# Side-chain replacements in a minibinder for a Mur ligase domain-containing protein

Target, a Mur ligase domain-containing protein from Gammaproteobacteria: MKRTPLSPIAHWAGGEIHGEDTAIDAISNDTRTLAPGSLYVALRGERFDGHDFAADALARGASAMLVERLLDVALPQIVVADSEHA

Starting design, a 93-residue helical minibinder: SEEMERKQARVIRKGARMLMKALDVIYGGGDEEEADEAIEEAEEVEEEMEEVIEEFPEEMPEEAKGFIREIRRVLRKNRRLLRRYKRRLKAAQ

Predicted structure:
């Protein structure tokens, strides 16, 4: 994808930025294959908690995260509501 | 418009949630039925994402379409991983 700042992404997703307004050029949900400059999608599953991998995503070169709640991690985060009704 | 923005946000969040569900099945140890459900749901979400783009071809910013399509691309990749995982489950019977 084209290199895109977080501000418009947060607007499109209906969320809010917490942290620096950086830019991303890829999306990943798997830290094992995460490319530097990616937006890491860290949402919850039934068995898998993306929160547990936030530090790994940072170490792998993620530029930002998309989350359902604010995490204690040194990355900019787009926080979206944990609701199917939003 | 409010309708476009609402549908845009909804499909983005739905796509993102589906990305995590696929990984939950594969790396969380889901069974064959869960893999089948995740594949079917991913297909439905992928169709809806493109339908929303096509519903608002001039109104939706090109960068937003690109972002939605990037999520859809990752979903297609996860669907292939789910199919491979399903084959591994059958081989282990």

All structures and outcomes here are model predictions, not experimental results.

The target site includes a hydrophobic patch around Ile9, Trp12 and Ile27, a polar stretch from Asn29 to Arg32, and a loop from Leu43 to Phe48. The binder's first helix runs along all three, its third helix sets Phe67 against the patch, and its second supplies a salt bridge to the loop. Each variant is made from and compared with the current lead, initially the starting design.

## E70V and K77L

What is the net effect of E70V and K77L on binding? Essentially none is predicted, and the current lead stays.

In helix 3, valine packs against target Met1 and Ile27 as binder Glu70 did, while leucine gives up only a faint touch on target Thr33. Nearby, binder Phe67 loses target Met1, without evident net cost.

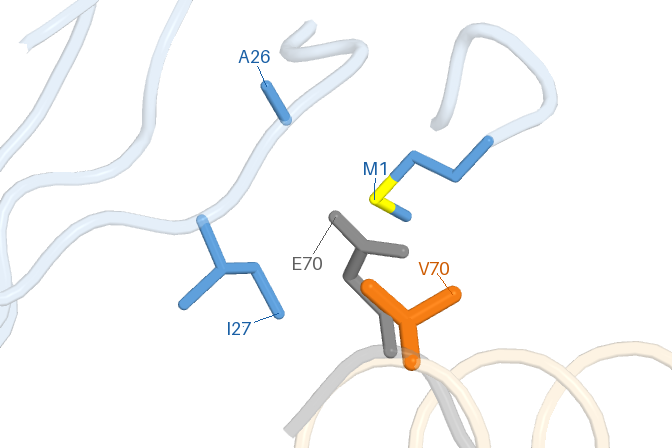
E70V beside target Met1, Ala26 and Ile27, with the old side chain gray, the new one orange and target residues blue. Throughout, dashed lines are the polar contacts of just the one model drawn; only those that persist from model to model count as bonds in the text.

## I12L and E34Q

Would I12L and E34Q make the complex more or less stable? Less stable, the model predicts, so both are dropped.

In helix 1, leucine keeps target Trp12 but loses Ala13. In helix 2, neutral glutamine cannot maintain the salt bridge to target Arg47, and binder Asp24 loses its bridge there too. Either the altered branching or the missing charge could be responsible.

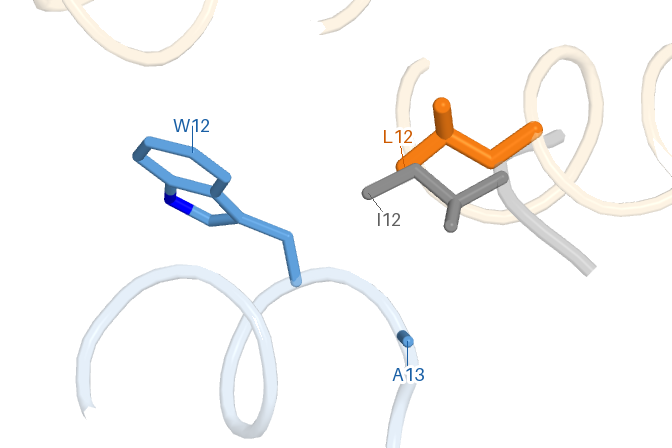
I12L beside target Trp12 and Ala13.

## G28W and E63W

Does the binder attach better after G28W and E63W? No, it is predicted to attach far less well, and neither is kept.

Binder Gly28 made a backbone hydrogen bond to target Arg47, and binder Glu63 lay against target Trp12. The variant cannot be placed reliably, so its contacts are unknown. Crowding by one or both bulky rings is plausible.

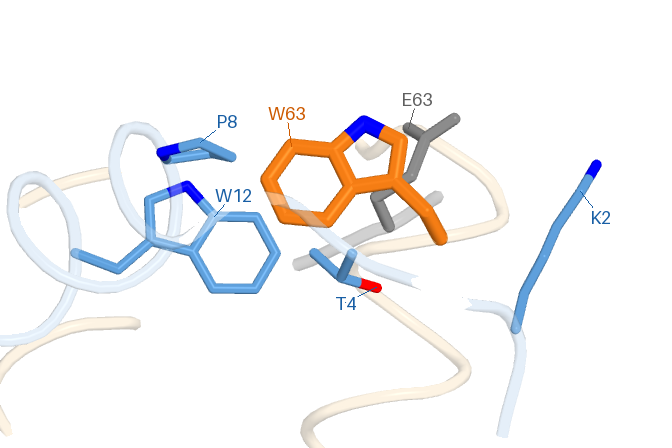
E63W with target Lys2, Thr4, Pro8 and Trp12.

## R17M and L19Q

Are R17M and L19Q a good or bad idea for binding? A bad idea: predicted binding drops, and the current lead stands.

The edited helix 1 positions explain little, since methionine gains packing on target Leu43 and glutamine preserves leucine's contacts with target Asn29. The cost may lie elsewhere, as in the lost hydrogen bond from binder Tyr27 to target Asp30.

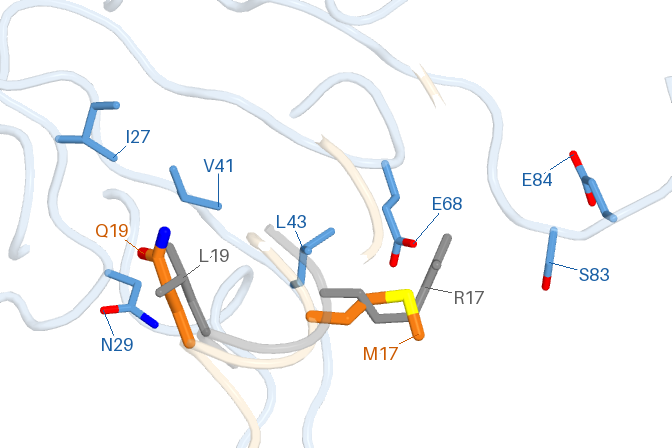
L19Q and R17M near target Asn29, Leu43, Ser83 and Glu84.

## A9K and V74N

Is the variant with A9K and V74N a downgrade? No, it is a predicted upgrade and becomes the current lead.

Binder Lys9 trades alanine's backbone hydrogen bond with target Trp12 for packing that extends to Gly14. Binder Asn74 hydrogen-bonds to the backbone of target Ile27, which valine only grazed. Binder Arg13 and Glu70 also gain bonds to the target backbone, at Ala81 and Ile27 respectively. Satisfying these backbone groups may explain the gain, though neither replacement can be credited alone.

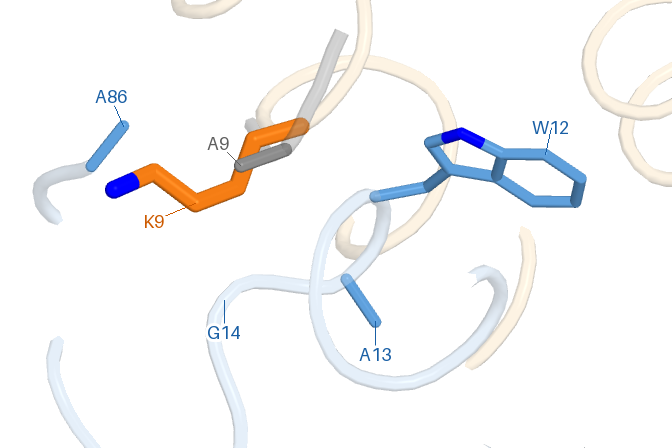
A9K beside target Trp12, Ala13 and Gly14.

## R13N and A16D

What do R13N and A16D do to binding overall? They bring a predicted net loss and are discarded.

Binder Arg13 reached the backbone of target Ala13 and Ala81 and rested on Val80; the shorter asparagine loses these interactions. One helical turn along, aspartate meets target Leu43 but brings a charge to a hydrophobic surface, probably a poor match.

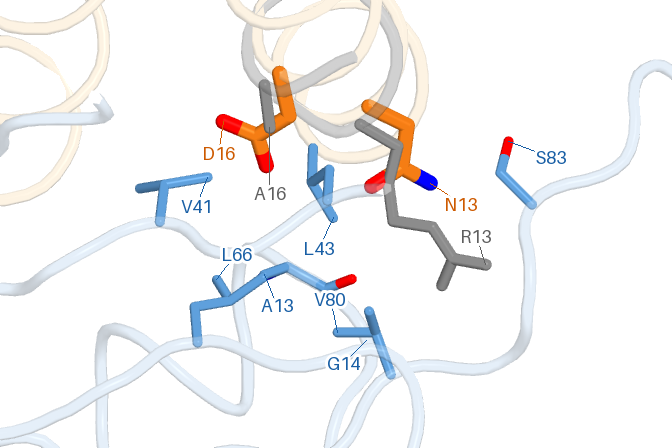
R13N and A16D with target Ala13, Val41, Leu43, Leu66 and Val80.

## F67Q and E70L

With F67Q and E70L, is the complex more or less stable? Far less stable in the prediction, so the current lead stays.

Binder Phe67 contacted target Met1, Ile9, Trp12, Ile27 and Leu39, while binder Glu70 bonded to the backbone of target Ile27. No dependable binding arrangement emerges for the variant. Because position 70 earlier accepted valine, suspicion falls mainly on putting a polar amide in the hydrophobic patch.

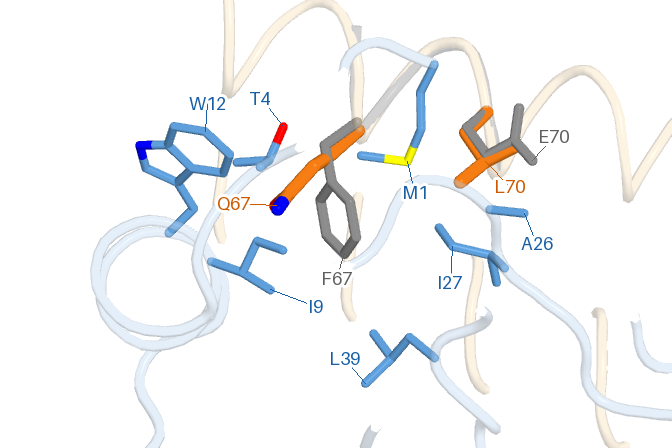
F67Q and E70L laid onto the earlier design's pose, near target Met1, Ile9, Trp12, Ile27 and Leu39.

## G28L and E63R

Do G28L and E63R help the binder attach? No, it is expected to attach less well, and both are dropped.

Leucine rests against target Arg47 but lacks glycine's backbone hydrogen bond to it. Arginine still touches target Trp12, but reversing the charge removes glutamate's salt bridge to target Lys2. Either lost polar interaction could matter.

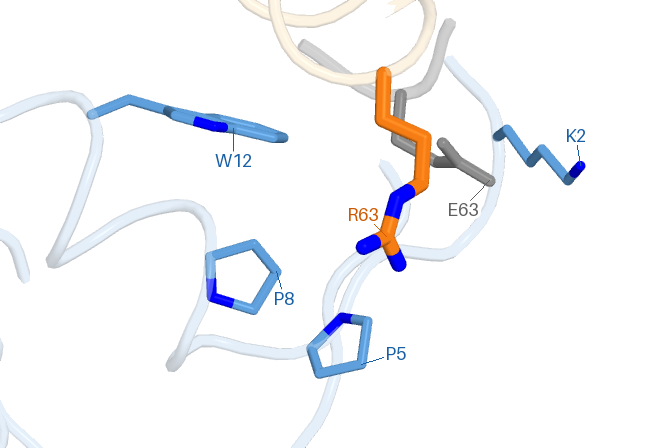
E63R near target Lys2, Pro5, Pro8 and Trp12.

## Q8S and K9A

Is pairing Q8S with K9A a good idea? No, computed affinity falls, and the current lead is retained.

Serine hardly reaches target Trp12, against which binder Gln8 packed. Restoring binder Ala9 recovers the backbone bond to that tryptophan but sacrifices packing on target Ala13 and Gly14. Binder Arg13 and Glu70 also lose bonds to the target backbone, suggesting a less secure seating.

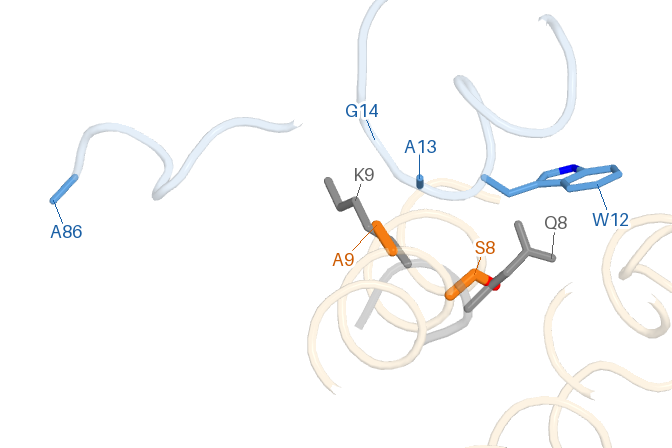
K9A and Q8S beside target Trp12, Ala13 and Gly14.

## L23G and F67M

Should L23G with F67M count as a downgrade? Yes, a predicted downgrade, and it is set aside.

Glycine removes the helix 1 side chain that packed against target Asn29 and Asp30, and it generally destabilizes helices. Methionine retains target Ile9, Trp12 and Ile27 but misses Met1 and Leu39. Thinner packing at both positions is a likely cause.

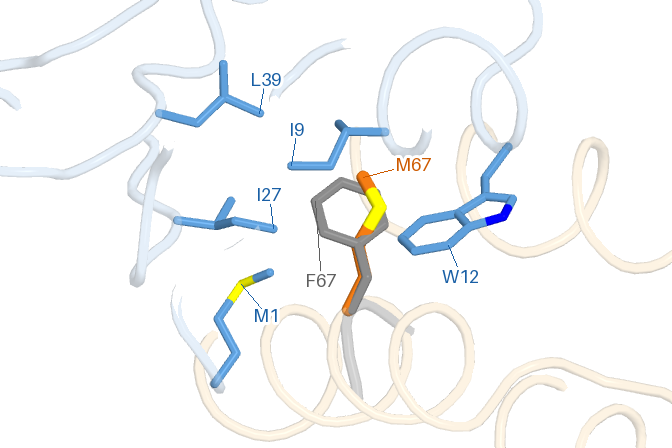
F67M among target Met1, Ile9, Trp12, Ile27 and Leu39.

## A64S and I71T

What is the net effect of A64S and I71T? A loss in modelled binding, so neither is carried forward.

Serine keeps alanine's contact with target Trp12, whereas threonine only brushes target Ile27, where isoleucine packed. Binder Glu70 also loses its bond to that residue's backbone. Small hydroxyl side chains may suit this face of helix 3 poorly.

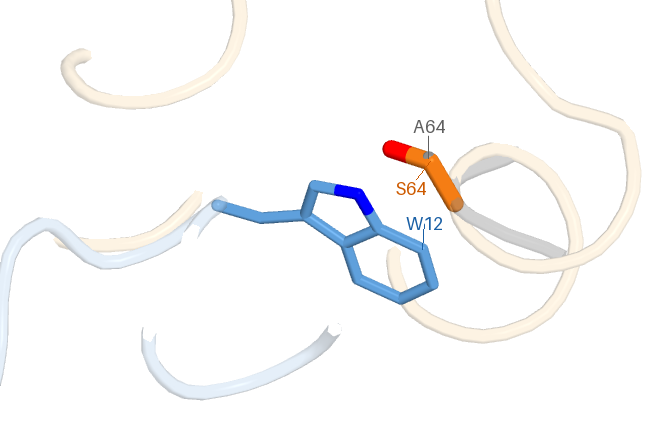
A64S beside target Trp12.

## R13K and F67L

Would R13K and F67L leave the complex more or less stable? Much less stable, by prediction, and both are rejected.

Lysine keeps the charge but loses arginine's hydrogen bonds to target Ala13 and Ala81. Leucine stays hydrophobic but, of phenylalanine's partners, holds only target Ile27. Shape and hydrogen-bond geometry appear to matter beyond broad chemical class.

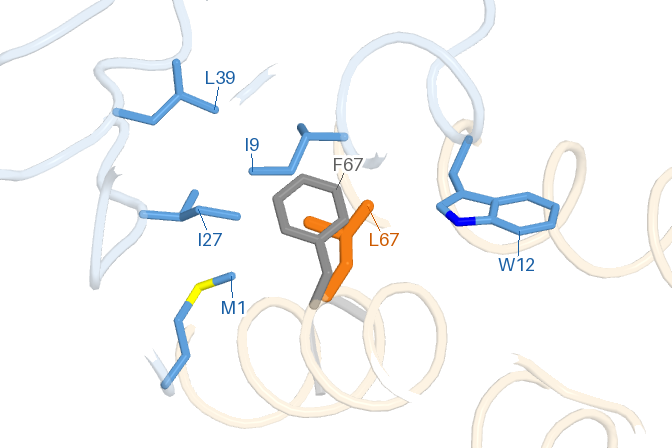
F67L with target Met1, Ile9, Trp12, Ile27 and Leu39.

## A16M and N74V

Does the binder attach better with A16M and N74V? No, about as before in the model, so the current lead stays.

Methionine packs against target Leu66, which alanine scarcely reached. Valine contacts target Ile27 but cannot make asparagine's hydrogen bond. A gain and a loss may cancel, or both effects may be small.

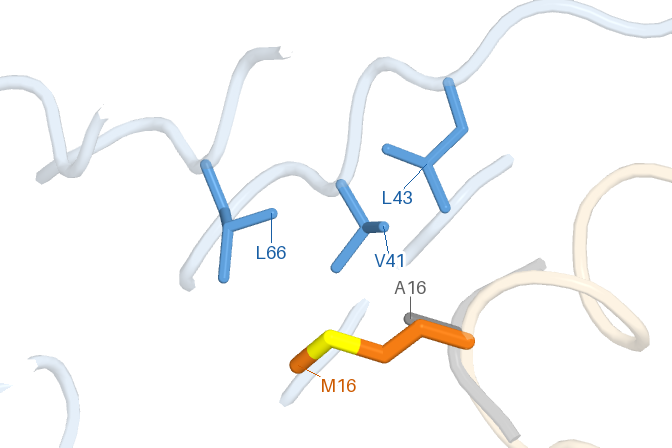
A16M facing target Val41, Leu43 and Leu66.

## A16F and M20Q

Are A16F and M20Q a good or bad idea? A good idea: predicted affinity rises, and this variant becomes the current lead.

Binder Phe16 covers target Val41, Leu43 and Leu66, a hydrophobic surface that alanine left almost untouched. Binder Gln20 keeps methionine's contact with target Leu43, adds Arg44 and Gly45, and bonds to the backbone of Phe48. The ring's fit is an attractive explanation, but both replacements may contribute.

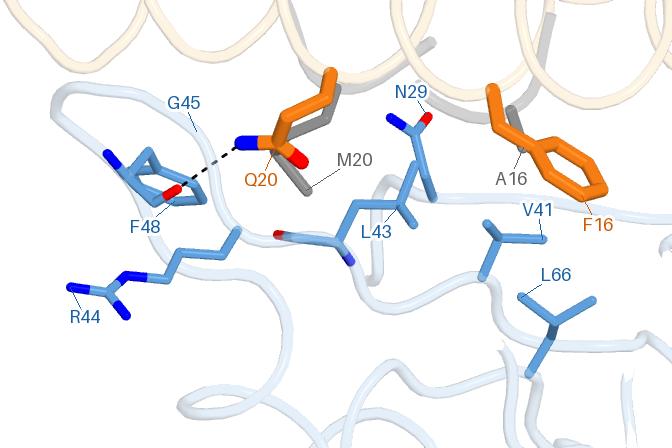
M20Q and A16F with target Val41, Leu43, Arg44, Gly45, Phe48 and Leu66.

## D24N and E70F

Do D24N and E70F amount to a downgrade? Yes, the model predicts one, and neither is kept.

Asparagine preserves aspartate's hydrogen bonds to the backbone of target Glu46, Arg47 and Phe48, though a neutral amide may hold this loop less firmly than a carboxylate. Phenylalanine retains glutamate's packing but loses its bond to the backbone of target Ile27. The two possible costs cannot be separated.

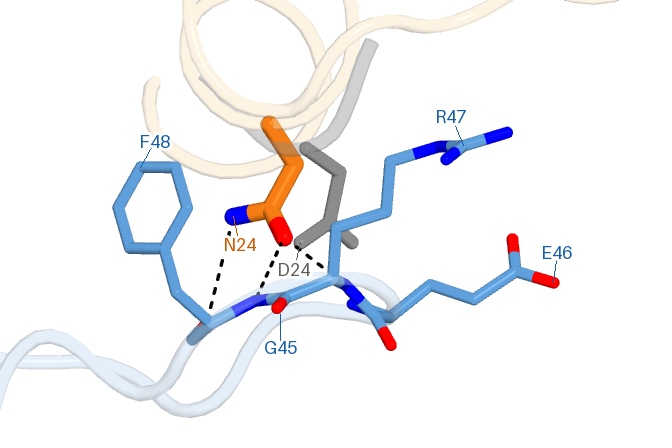
D24N beside target Gly45, Glu46, Arg47 and Phe48.

## Q20M and Y27R

How does binding change on balance with Q20M and Y27R? No net effect is predicted, and the current lead remains.

Methionine packs along the target loop without glutamine's hydrogen bond. Arginine forms a salt bridge with target Asp30 but sits near the like charge of target Arg32, to which tyrosine hydrogen-bonded. Attraction and repulsion may offset each other.

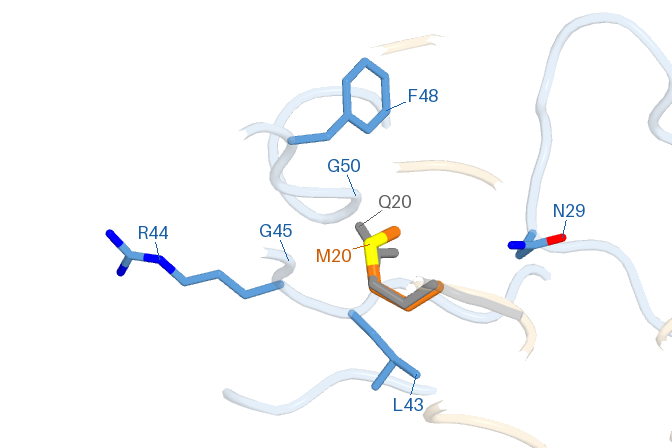
Q20M near target Leu43, Arg44, Gly45 and Phe48.

## A64K and L81R

Would the complex be more or less stable with A64K and L81R? More stable, according to the model, making this the current lead.

In helix 3, lysine packs against target Trp12 as alanine did. Binder Arg81 forms a salt bridge with target Asp30, whereas leucine had no lasting target contact. The new charge pair plausibly helps, although it is not tested alone.

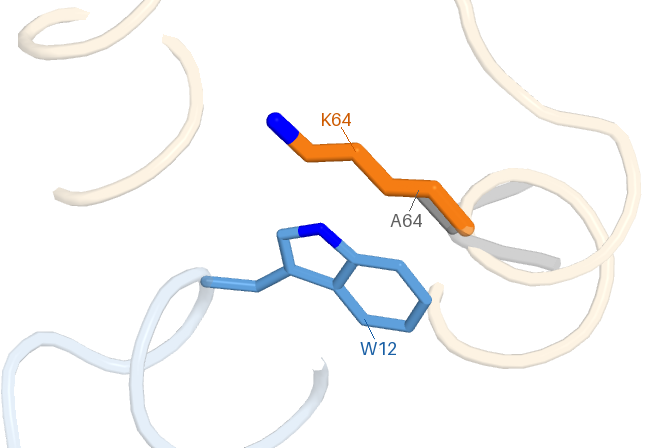
A64K beside target Trp12.

## R88K and A92Q

Is attachment better after R88K and A92Q? No, it is predicted to be about as before, and neither is adopted.

Both positions lie toward the end of helix 3 and make no persistent target contact before or after, which fits the neutral outcome.

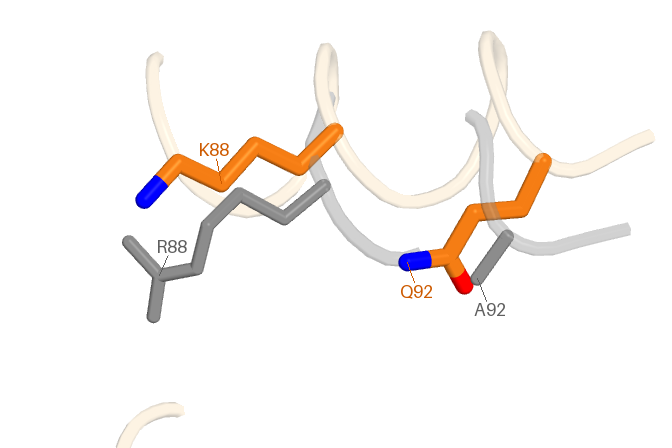
R88K and A92Q, with no target residue close enough to draw.

## A42V and N78A

Is combining A42V and N78A a good or bad idea? A good idea: computed affinity rises, and the variant becomes the current lead.

Position 42 in helix 2 engages the target with neither side chain, and alanine at 78 removes only a glancing contact with target Asn29. Binder Phe16 renews its packing on target Leu43. A subtle shift of the helices is possible, but contacts at the edited positions do not explain the gain.

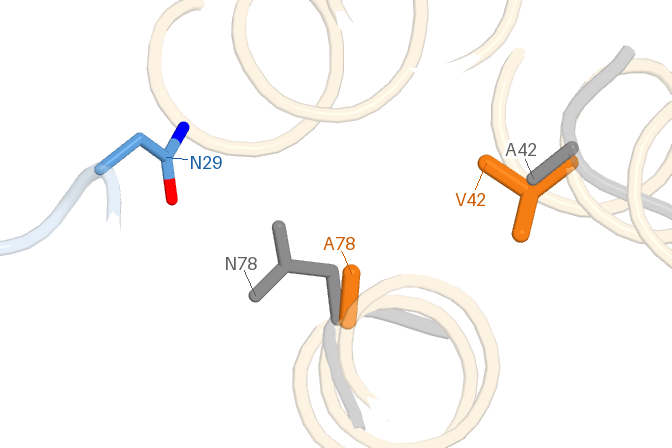
N78A and A42V with target Asn29.

## What this target wants from a binder

The best design overall carries A9K, A16F, M20Q, A42V, A64K, V74N, N78A and L81R. It is predicted to bind far better than the starting design, and its interface is modelled with confidence.

Final design: SEEMERKQKRVIRKGFRMLQKALDVIYGGGDEEEADEAIEEVEEVEEEMEEVIEEFPEEMPEEKKGFIREIRRNLRKARRRLRRYKRRLKAAQ

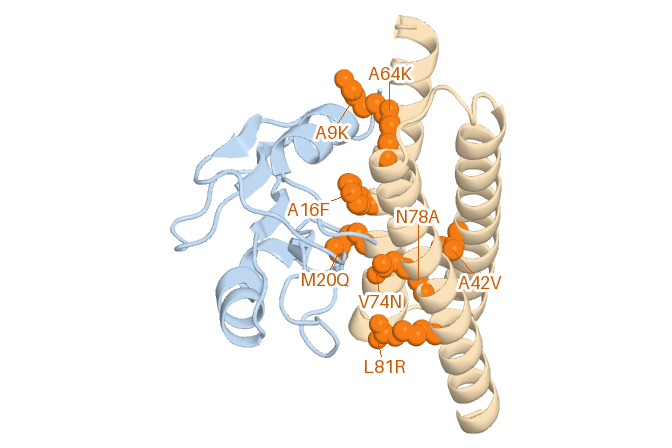
The final complex, with the target pale blue, the binder pale orange and side chains that differ from the start as orange spheres.

The predictions favor aromatic rings on two hydrophobic surfaces: binder Phe67 against target Met1, Ile9, Trp12 and Ile27, and binder Phe16 against target Val41, Leu43 and Leu66. Binder Lys9, Ile12 and Leu23 add packing, and position 20 appears to accept either glutamine or methionine.

They also favor polar side chains that reach the target backbone: binder Arg13 to target Ala13 and Ala81, binder Asp24 to the loop at target Glu46 and Arg47, and binder Glu70 and Asn74 to target Ile27, although valine appears at both 70 and 74 in neutral variants. Binder Gly28 bonds to target Arg47 through its own backbone. Complementary charges pair binder Glu34 with target Arg47, and binder Arg81 with target Asp30.

Because the replacements come in pairs, individual warnings remain inferences. The predictions disfavor smaller or polar residues at binder positions 67 and 71, loss of arginine at 13, a negative charge at 16, glycine at 23, bulk at 28, and neutralizing the acids at 24 and 34.